Side-chain changes in a minibinder against a putative pre-16S rRNA nuclease

The binder covers a mostly helical face of a putative pre-16S rRNA nuclease from a Sphingomonadales bacterium, together with a neighbouring strand and loop. The surface mixes hydrophobic side chains with acidic and basic ones, and the 66-residue minibinder meets it with two helices. All structures and binding changes here come from a computer model's assessment of predicted interfaces, not from measurements.

Target sequence: MPRFIALDYGRKRCGIAHSDADGRIALGLDTVETTALMKYLDAYPAWNEVQALILGLPLQANQMPSENAERTLAFGRKLAAKRPQIPIYLMDERFTSVMAHQSLLESGASRNIRRDKGVVDQIAAVILLQDFLEMHHHDRTERLPILAL

Starting binder: REAQIRELARNMGSYLTIQSSAMEMRADAVADGDQKEAAEFLKKVIERDARIHLPYFKEKMEEIAQ

Each variant is compared with the parent, meaning the best design so far. Substitutions are always in the binder, and residues belong to the binder unless marked as the target's.

The first variant pairs p.Ile18Thr with p.Ser21Val in helix 1 and ranks about level with the parent. Ile18 lies against target Gln122, Ile123 and Val126, and the smaller threonine keeps only Val126. Meanwhile, valine turns the faint contact of Ser21 into packing on target Asp116, Val119, Val120 and Ile123. The loss and gain may cancel, and neither substitution is kept.

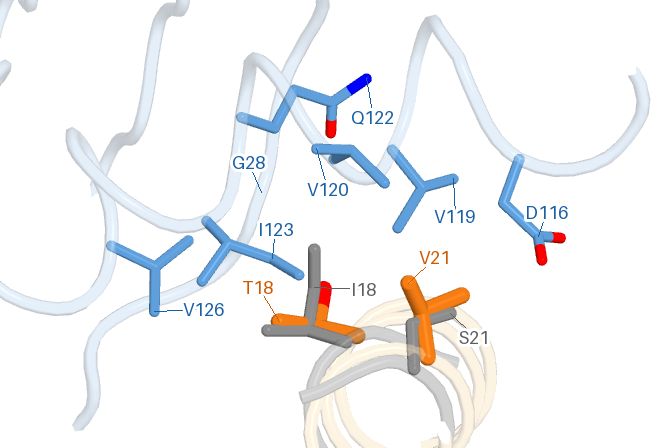
p.Ile18Thr and p.Ser21Val near target Val119, Val120, Gln122, Ile123 and Val126, with old side chains gray, new ones orange and target residues blue. Here and below, any dashes link polar atoms that lie close in one sampled model; the description keeps to bonds found in a majority of the models.

p.Asp28Met, in helix 1, is predicted to diminish binding sharply. Asp28 rests against target Ile113, which might seem to invite a hydrophobic replacement, yet the model cannot place this variant reliably. Target Arg111 is nearby, so the negative charge may matter more than that packing contact suggests.

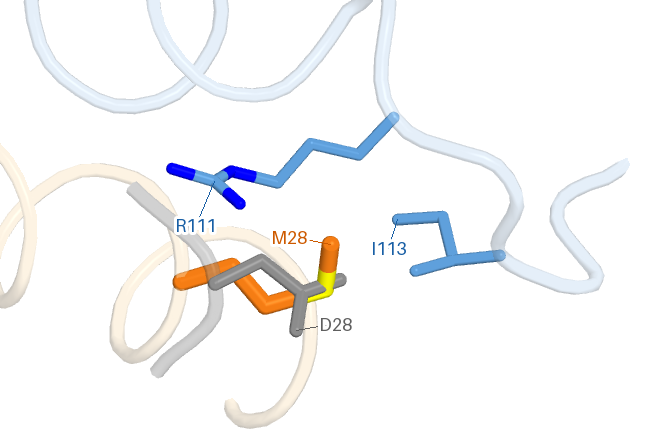
p.Asp28Met laid onto the parent's pose, beside target Arg111 and Ile113.

With p.Lys44Arg in helix 2, predicted binding is essentially unchanged. Lys44 has no consistent partner, and arginine only grazes target Ala100 and His101. Exchanging one long positive side chain for another seems to offer little here, so lysine stays.

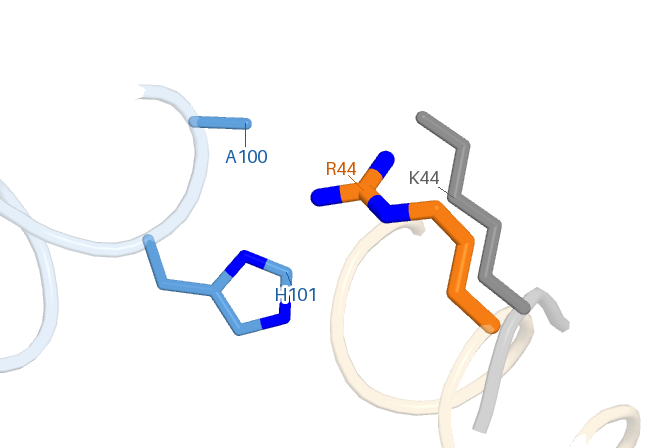
p.Lys44Arg with target Ala100 and His101.

Combining p.Ala22Ser in helix 1 with p.Arg51Gln in helix 2 also leaves the ranking about the same. Serine makes weaker contact with target Ile123 than alanine does, and glutamine gives up the salt bridge from Arg51 to target Glu134. That bridge appears dispensable, at least in this combination. The parent is retained.

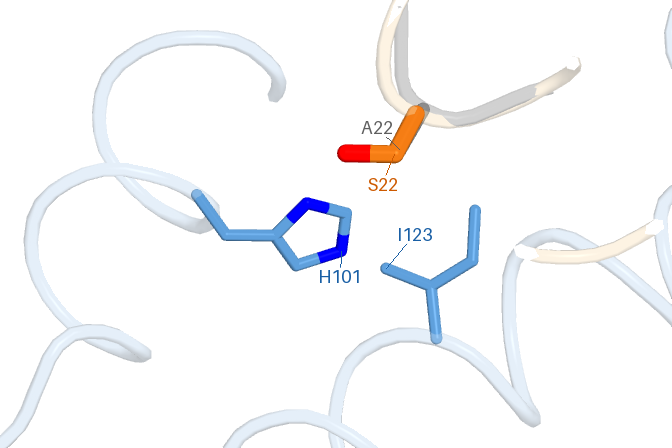
p.Ala22Ser with target His101 and Ile123.

The variant carrying p.Asp28Ser and p.Arg51Met ranks lower. Its placement is uncertain, so there are no dependable contacts to compare with Asp28 on target Ile113 or Arg51 on target Glu134. Since replacing Asp28 has already been costly and replacing Arg51 has been tolerated, position 28 is the likelier cause, though this pair cannot settle it.

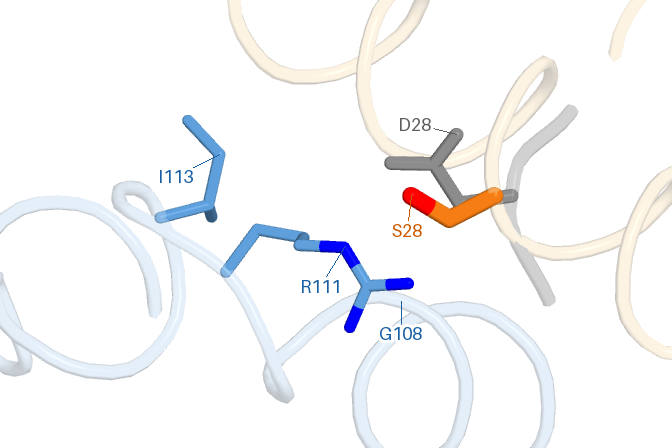
p.Asp28Ser near target Gly108, Arg111 and Ile113.

p.Ala22Met is predicted to boost binding. Alanine reaches only target Ile123, whereas methionine extends from helix 1 to target Ile127 as well. A long, flexible, nonpolar side chain plausibly covers these isoleucines better than alanine or serine can. This variant becomes the parent.

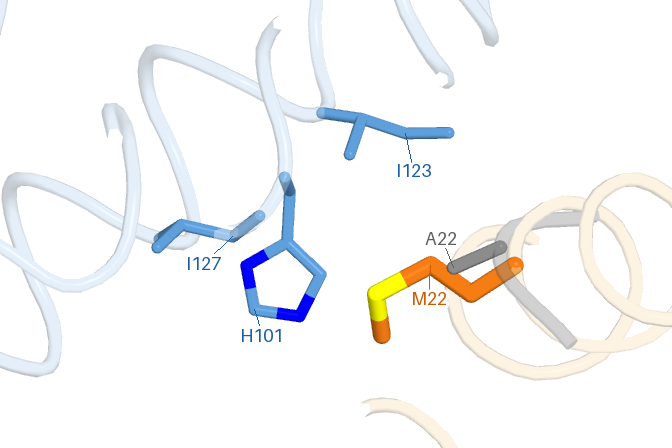
p.Ala22Met with target His101, Ile123 and Ile127.

Predicted binding falls steeply with p.Tyr56Met in helix 2. The tyrosine hydrogen-bonds to target Asp20 and packs against that residue and target Arg24 and Ile25. Methionine has neither the hydroxyl nor the flat ring, which probably explains why no convincing complex emerges.

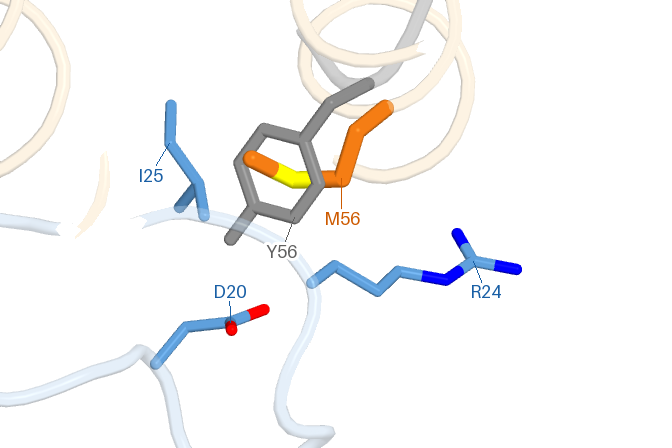
p.Tyr56Met with target Asp20, Arg24 and Ile25.

Together, p.Glu37Leu and p.Met61Arg in helix 2 rank higher. Position 37 trades a hydrogen bond to target Ser103 for nonpolar packing on target Met99, while position 61 has no stable target contact before or after. Elsewhere, salt bridges appear from Asp28 to target Arg111 and from Lys44 to target Asp131. Leucine is the more obvious contributor, but its effect is not isolated. Both substitutions are carried forward.

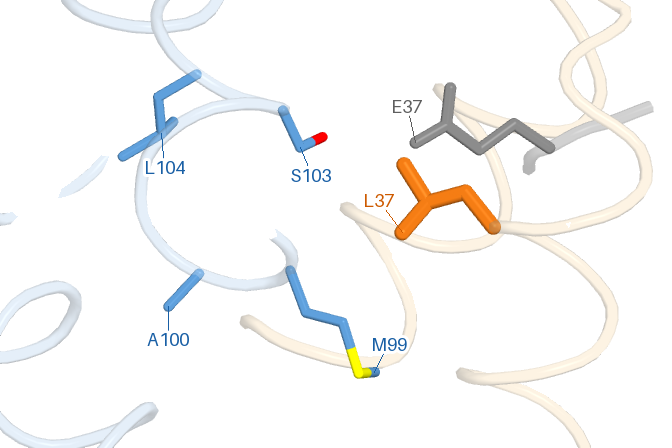
p.Glu37Leu with target Met99, Ala100, Ser103 and Leu104.

p.Tyr15Phe, in helix 1, ranks far lower than this new parent. Either ring only brushes target Leu27, so the local contacts do not explain the drop. The binder does shift, and Arg48 loses its packing on target Gln130 and its salt bridges to target Asp131 and Glu134. The penalty may come from that rearrangement.

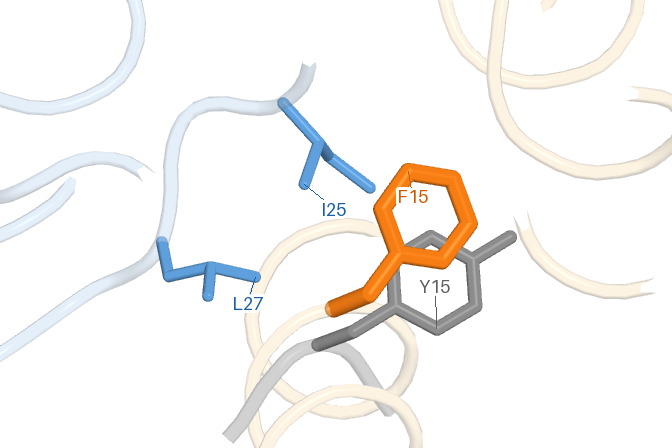
p.Tyr15Phe near target Ile25 and Leu27.

Introducing p.Asn11Asp in helix 1 along with the reversion p.Leu37Glu is predicted to diminish binding. Position 11 still packs on target Leu27, now with a charge beside that hydrophobic side chain. Glu37 leaves target Met99 for hydrogen bonds to target Ser103 and the backbone of target Leu104. The result fits a preference for leucine at 37, although Asp11 could share the blame.

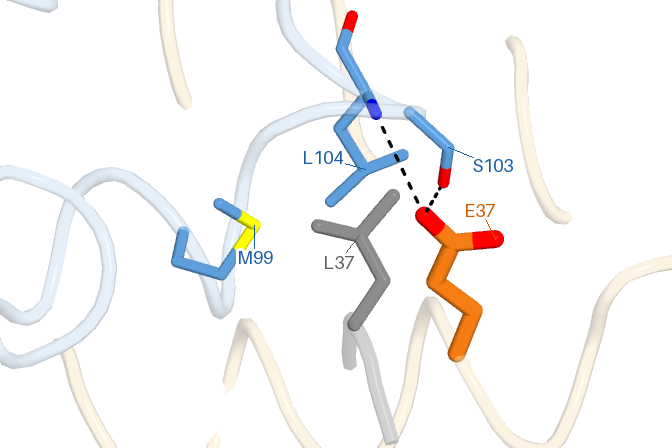
p.Leu37Glu with target Met99, Ser103 and Leu104.

The charge reversal p.Lys36Glu in helix 2 makes no appreciable difference to the ranking. Lysine just skims target Phe95, and glutamate has no lasting contact. The position seems peripheral, and the parent stands.

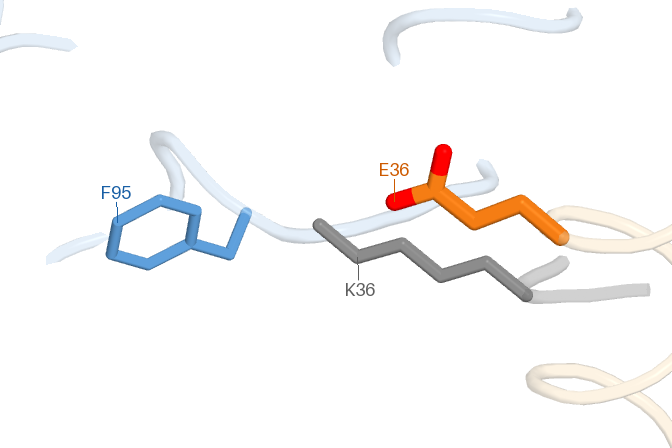
p.Lys36Glu near target Phe95.

For p.Glu59Val, the model predicts greatly diminished binding. Glu59, late in helix 2, forms a salt bridge with target Arg24. Valine is short, uncharged and less comfortable in a helix, and the variant finds no reliable docking position. Losing the charge pair is a likely reason.

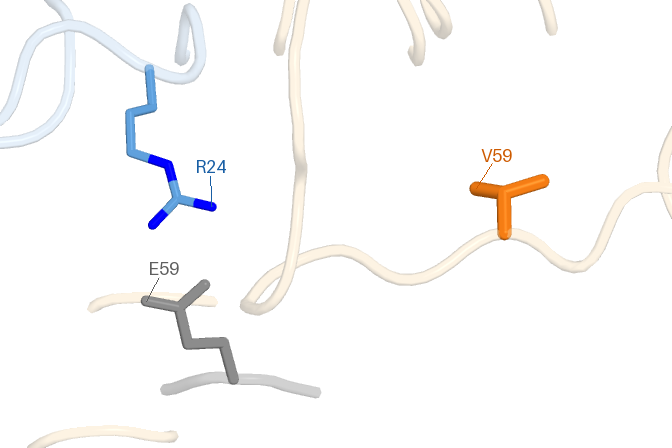
p.Glu59Val laid onto the parent's pose, beside target Arg24.

p.Ile52Met in helix 2 ranks much lower, conservative as it looks. Isoleucine packs on target Glu134, but methionine lies against target Gln130 in a shifted complex. Arg48 loses its salt bridges to target Asp131 and Glu134, and His53 loses its hydrogen bond to target Gln130. The branched shape of isoleucine may help keep these polar neighbours aligned.

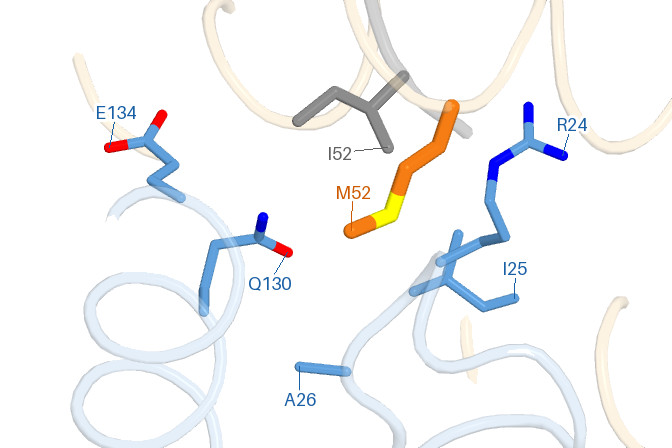
p.Ile52Met among target Arg24, Ile25, Ala26, Gln130 and Glu134.

Next, p.Glu24Tyr in helix 1 is predicted to diminish binding. Tyrosine packs on target Arg115, which glutamate scarcely reaches, but Asp28 loses its salt bridge to target Arg111 and Ile18 comes away from target Ile123. As at position 28, removing an acid beside this arginine-rich loop may cost more than a nonpolar surface can repay.

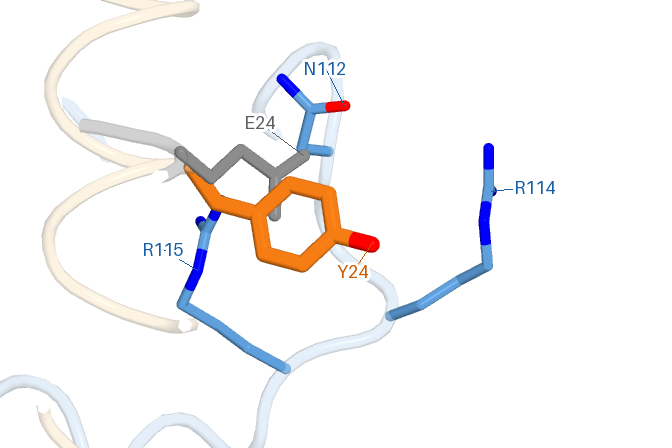
p.Glu24Tyr with target Asn112, Arg114 and Arg115.

p.Ala38Leu in helix 2 boosts predicted binding. Alanine makes no sustained contact, while leucine reaches target Ser103 and Leu104. The binder settles differently, with Phe41 and Val45 taking over target Ile127 from Met22 and Lys44, and Ile52 adding target Gln130. Leucine probably fills unused space against the target helix, though the repacking may contribute too. This is the new parent.

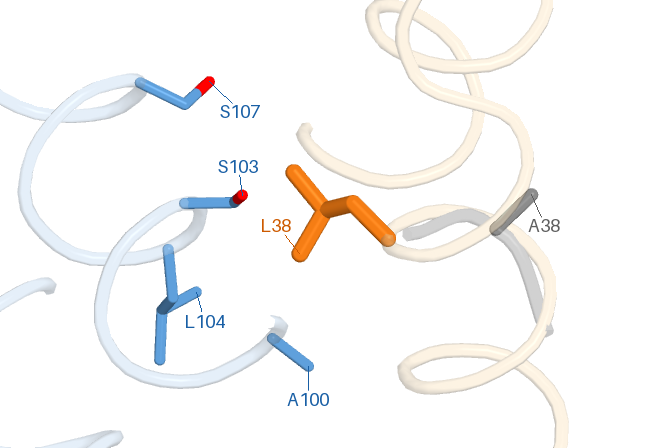
p.Ala38Leu with target Ala100, Ser103, Leu104 and Ser107, the old binder laid onto the new pose.

Tried again in this background, p.Tyr15Phe ranks about even with the parent and is not kept. Both rings again sit at the fringe of target Leu27, but this time no rearrangement follows. The earlier penalty therefore seems to depend on the parent and its pose, with no general need for the hydroxyl.

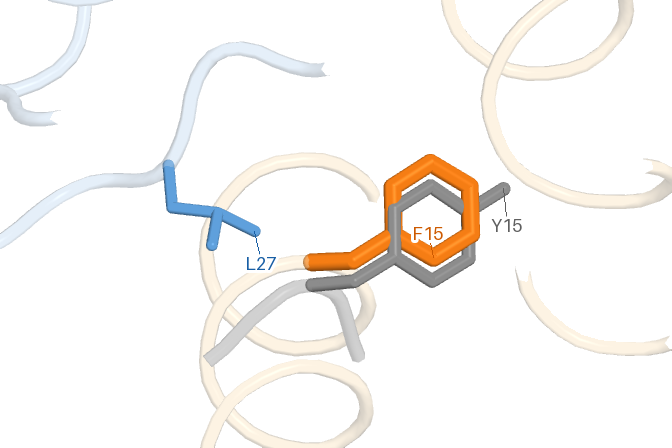
p.Tyr15Phe beside target Leu27.

A large drop in predicted binding accompanies p.Arg48Ala in helix 2. Arginine packs on target Gln130 and forms a salt bridge with target Asp131. Alanine has neither the reach nor the charge, and the model gives no trustworthy arrangement. This supports the idea that Arg48 is an anchor, as the shifted complexes that disturb it also suggest.

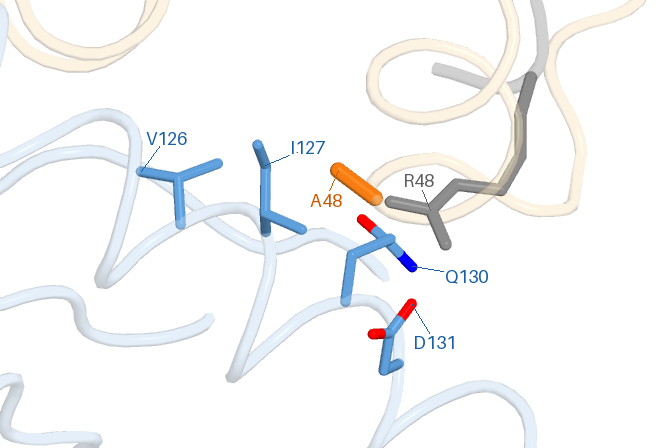
p.Arg48Ala laid onto the parent's pose, with target Val126, Ile127, Gln130 and Asp131.

p.Glu59Lys ranks far below the parent. The salt bridge to target Arg24 disappears, lysine finds no replacement partner, and the binder moves, also separating Asp28 from target Arg115. With both valine and lysine faring badly, the simplest inference is that position 59 needs a negative charge.

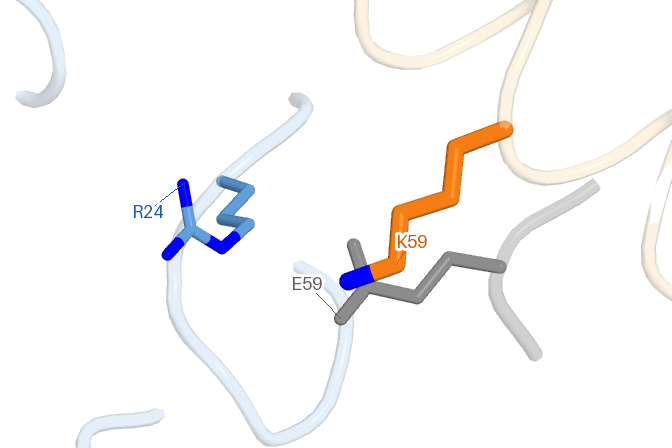
p.Glu59Lys beside target Arg24.

p.Tyr56Arg is predicted to diminish binding severely. Arginine could in principle pair with target Asp20, the tyrosine's hydrogen-bond partner, but it would bring positive charge next to target Arg24 and remove the ring lying on target Ile25. As with methionine, the complex cannot be modelled with confidence, which points to a need for tyrosine's combination of ring and hydroxyl.

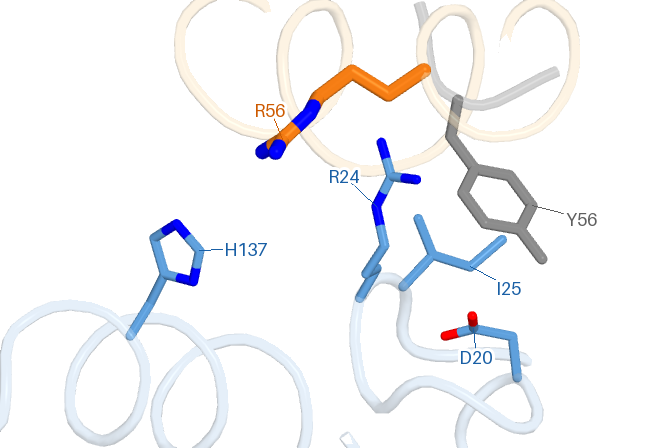
p.Tyr56Arg laid onto the parent's pose, with target Asp20, Arg24, Ile25 and His137.

The best design overall carries p.Ala22Met, p.Glu37Leu, p.Ala38Leu and p.Met61Arg. It ranks far higher than the starting binder, and its interface is predicted with confidence.

Final binder: REAQIRELARNMGSYLTIQSSMMEMRADAVADGDQKLLAEFLKKVIERDARIHLPYFKEKREEIAQ

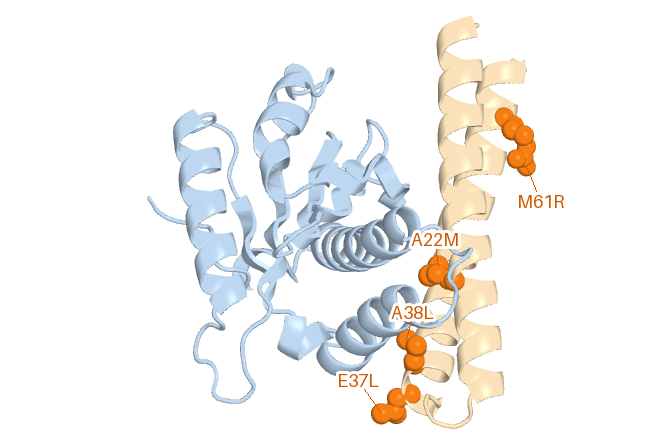
The final complex, with the target pale blue, the binder pale orange and side chains that differ from the start shown as orange spheres.

The predictions favor a binder with ample nonpolar side chains against the target's helices. Met22 on target Ile123 and Leu38 on target Ser103 and Leu104 each rank higher than alanine as single substitutions. Leu37 on target Met99 also looks favorable, though it is only tested alongside other changes. Ile18, Met25, Phe41 and Val45 complete this hydrophobic face, while Ser14 and His53 hydrogen-bond to the backbone of the target strand. These supporting roles are read mainly from the modelled structure.

Around that face, the predictions favor specific polar partners: arginine at 48 for target Asp131, tyrosine at 56 for target Asp20, Arg24 and Ile25, and glutamate at 59 for target Arg24. They also favor keeping acids at 24 and 28 near the target's basic loop, where Asp28 pairs with target Arg115 and Asp32 with target Arg111 in the final model. Positions 36, 44 and 51 look more tolerant, on limited evidence. The changes to avoid are removing or reversing the favored charges, replacing the ring of Tyr56, and exchanging the branched Ile52 for methionine, since even a mild substitution can displace the binder and break its modelled contacts elsewhere.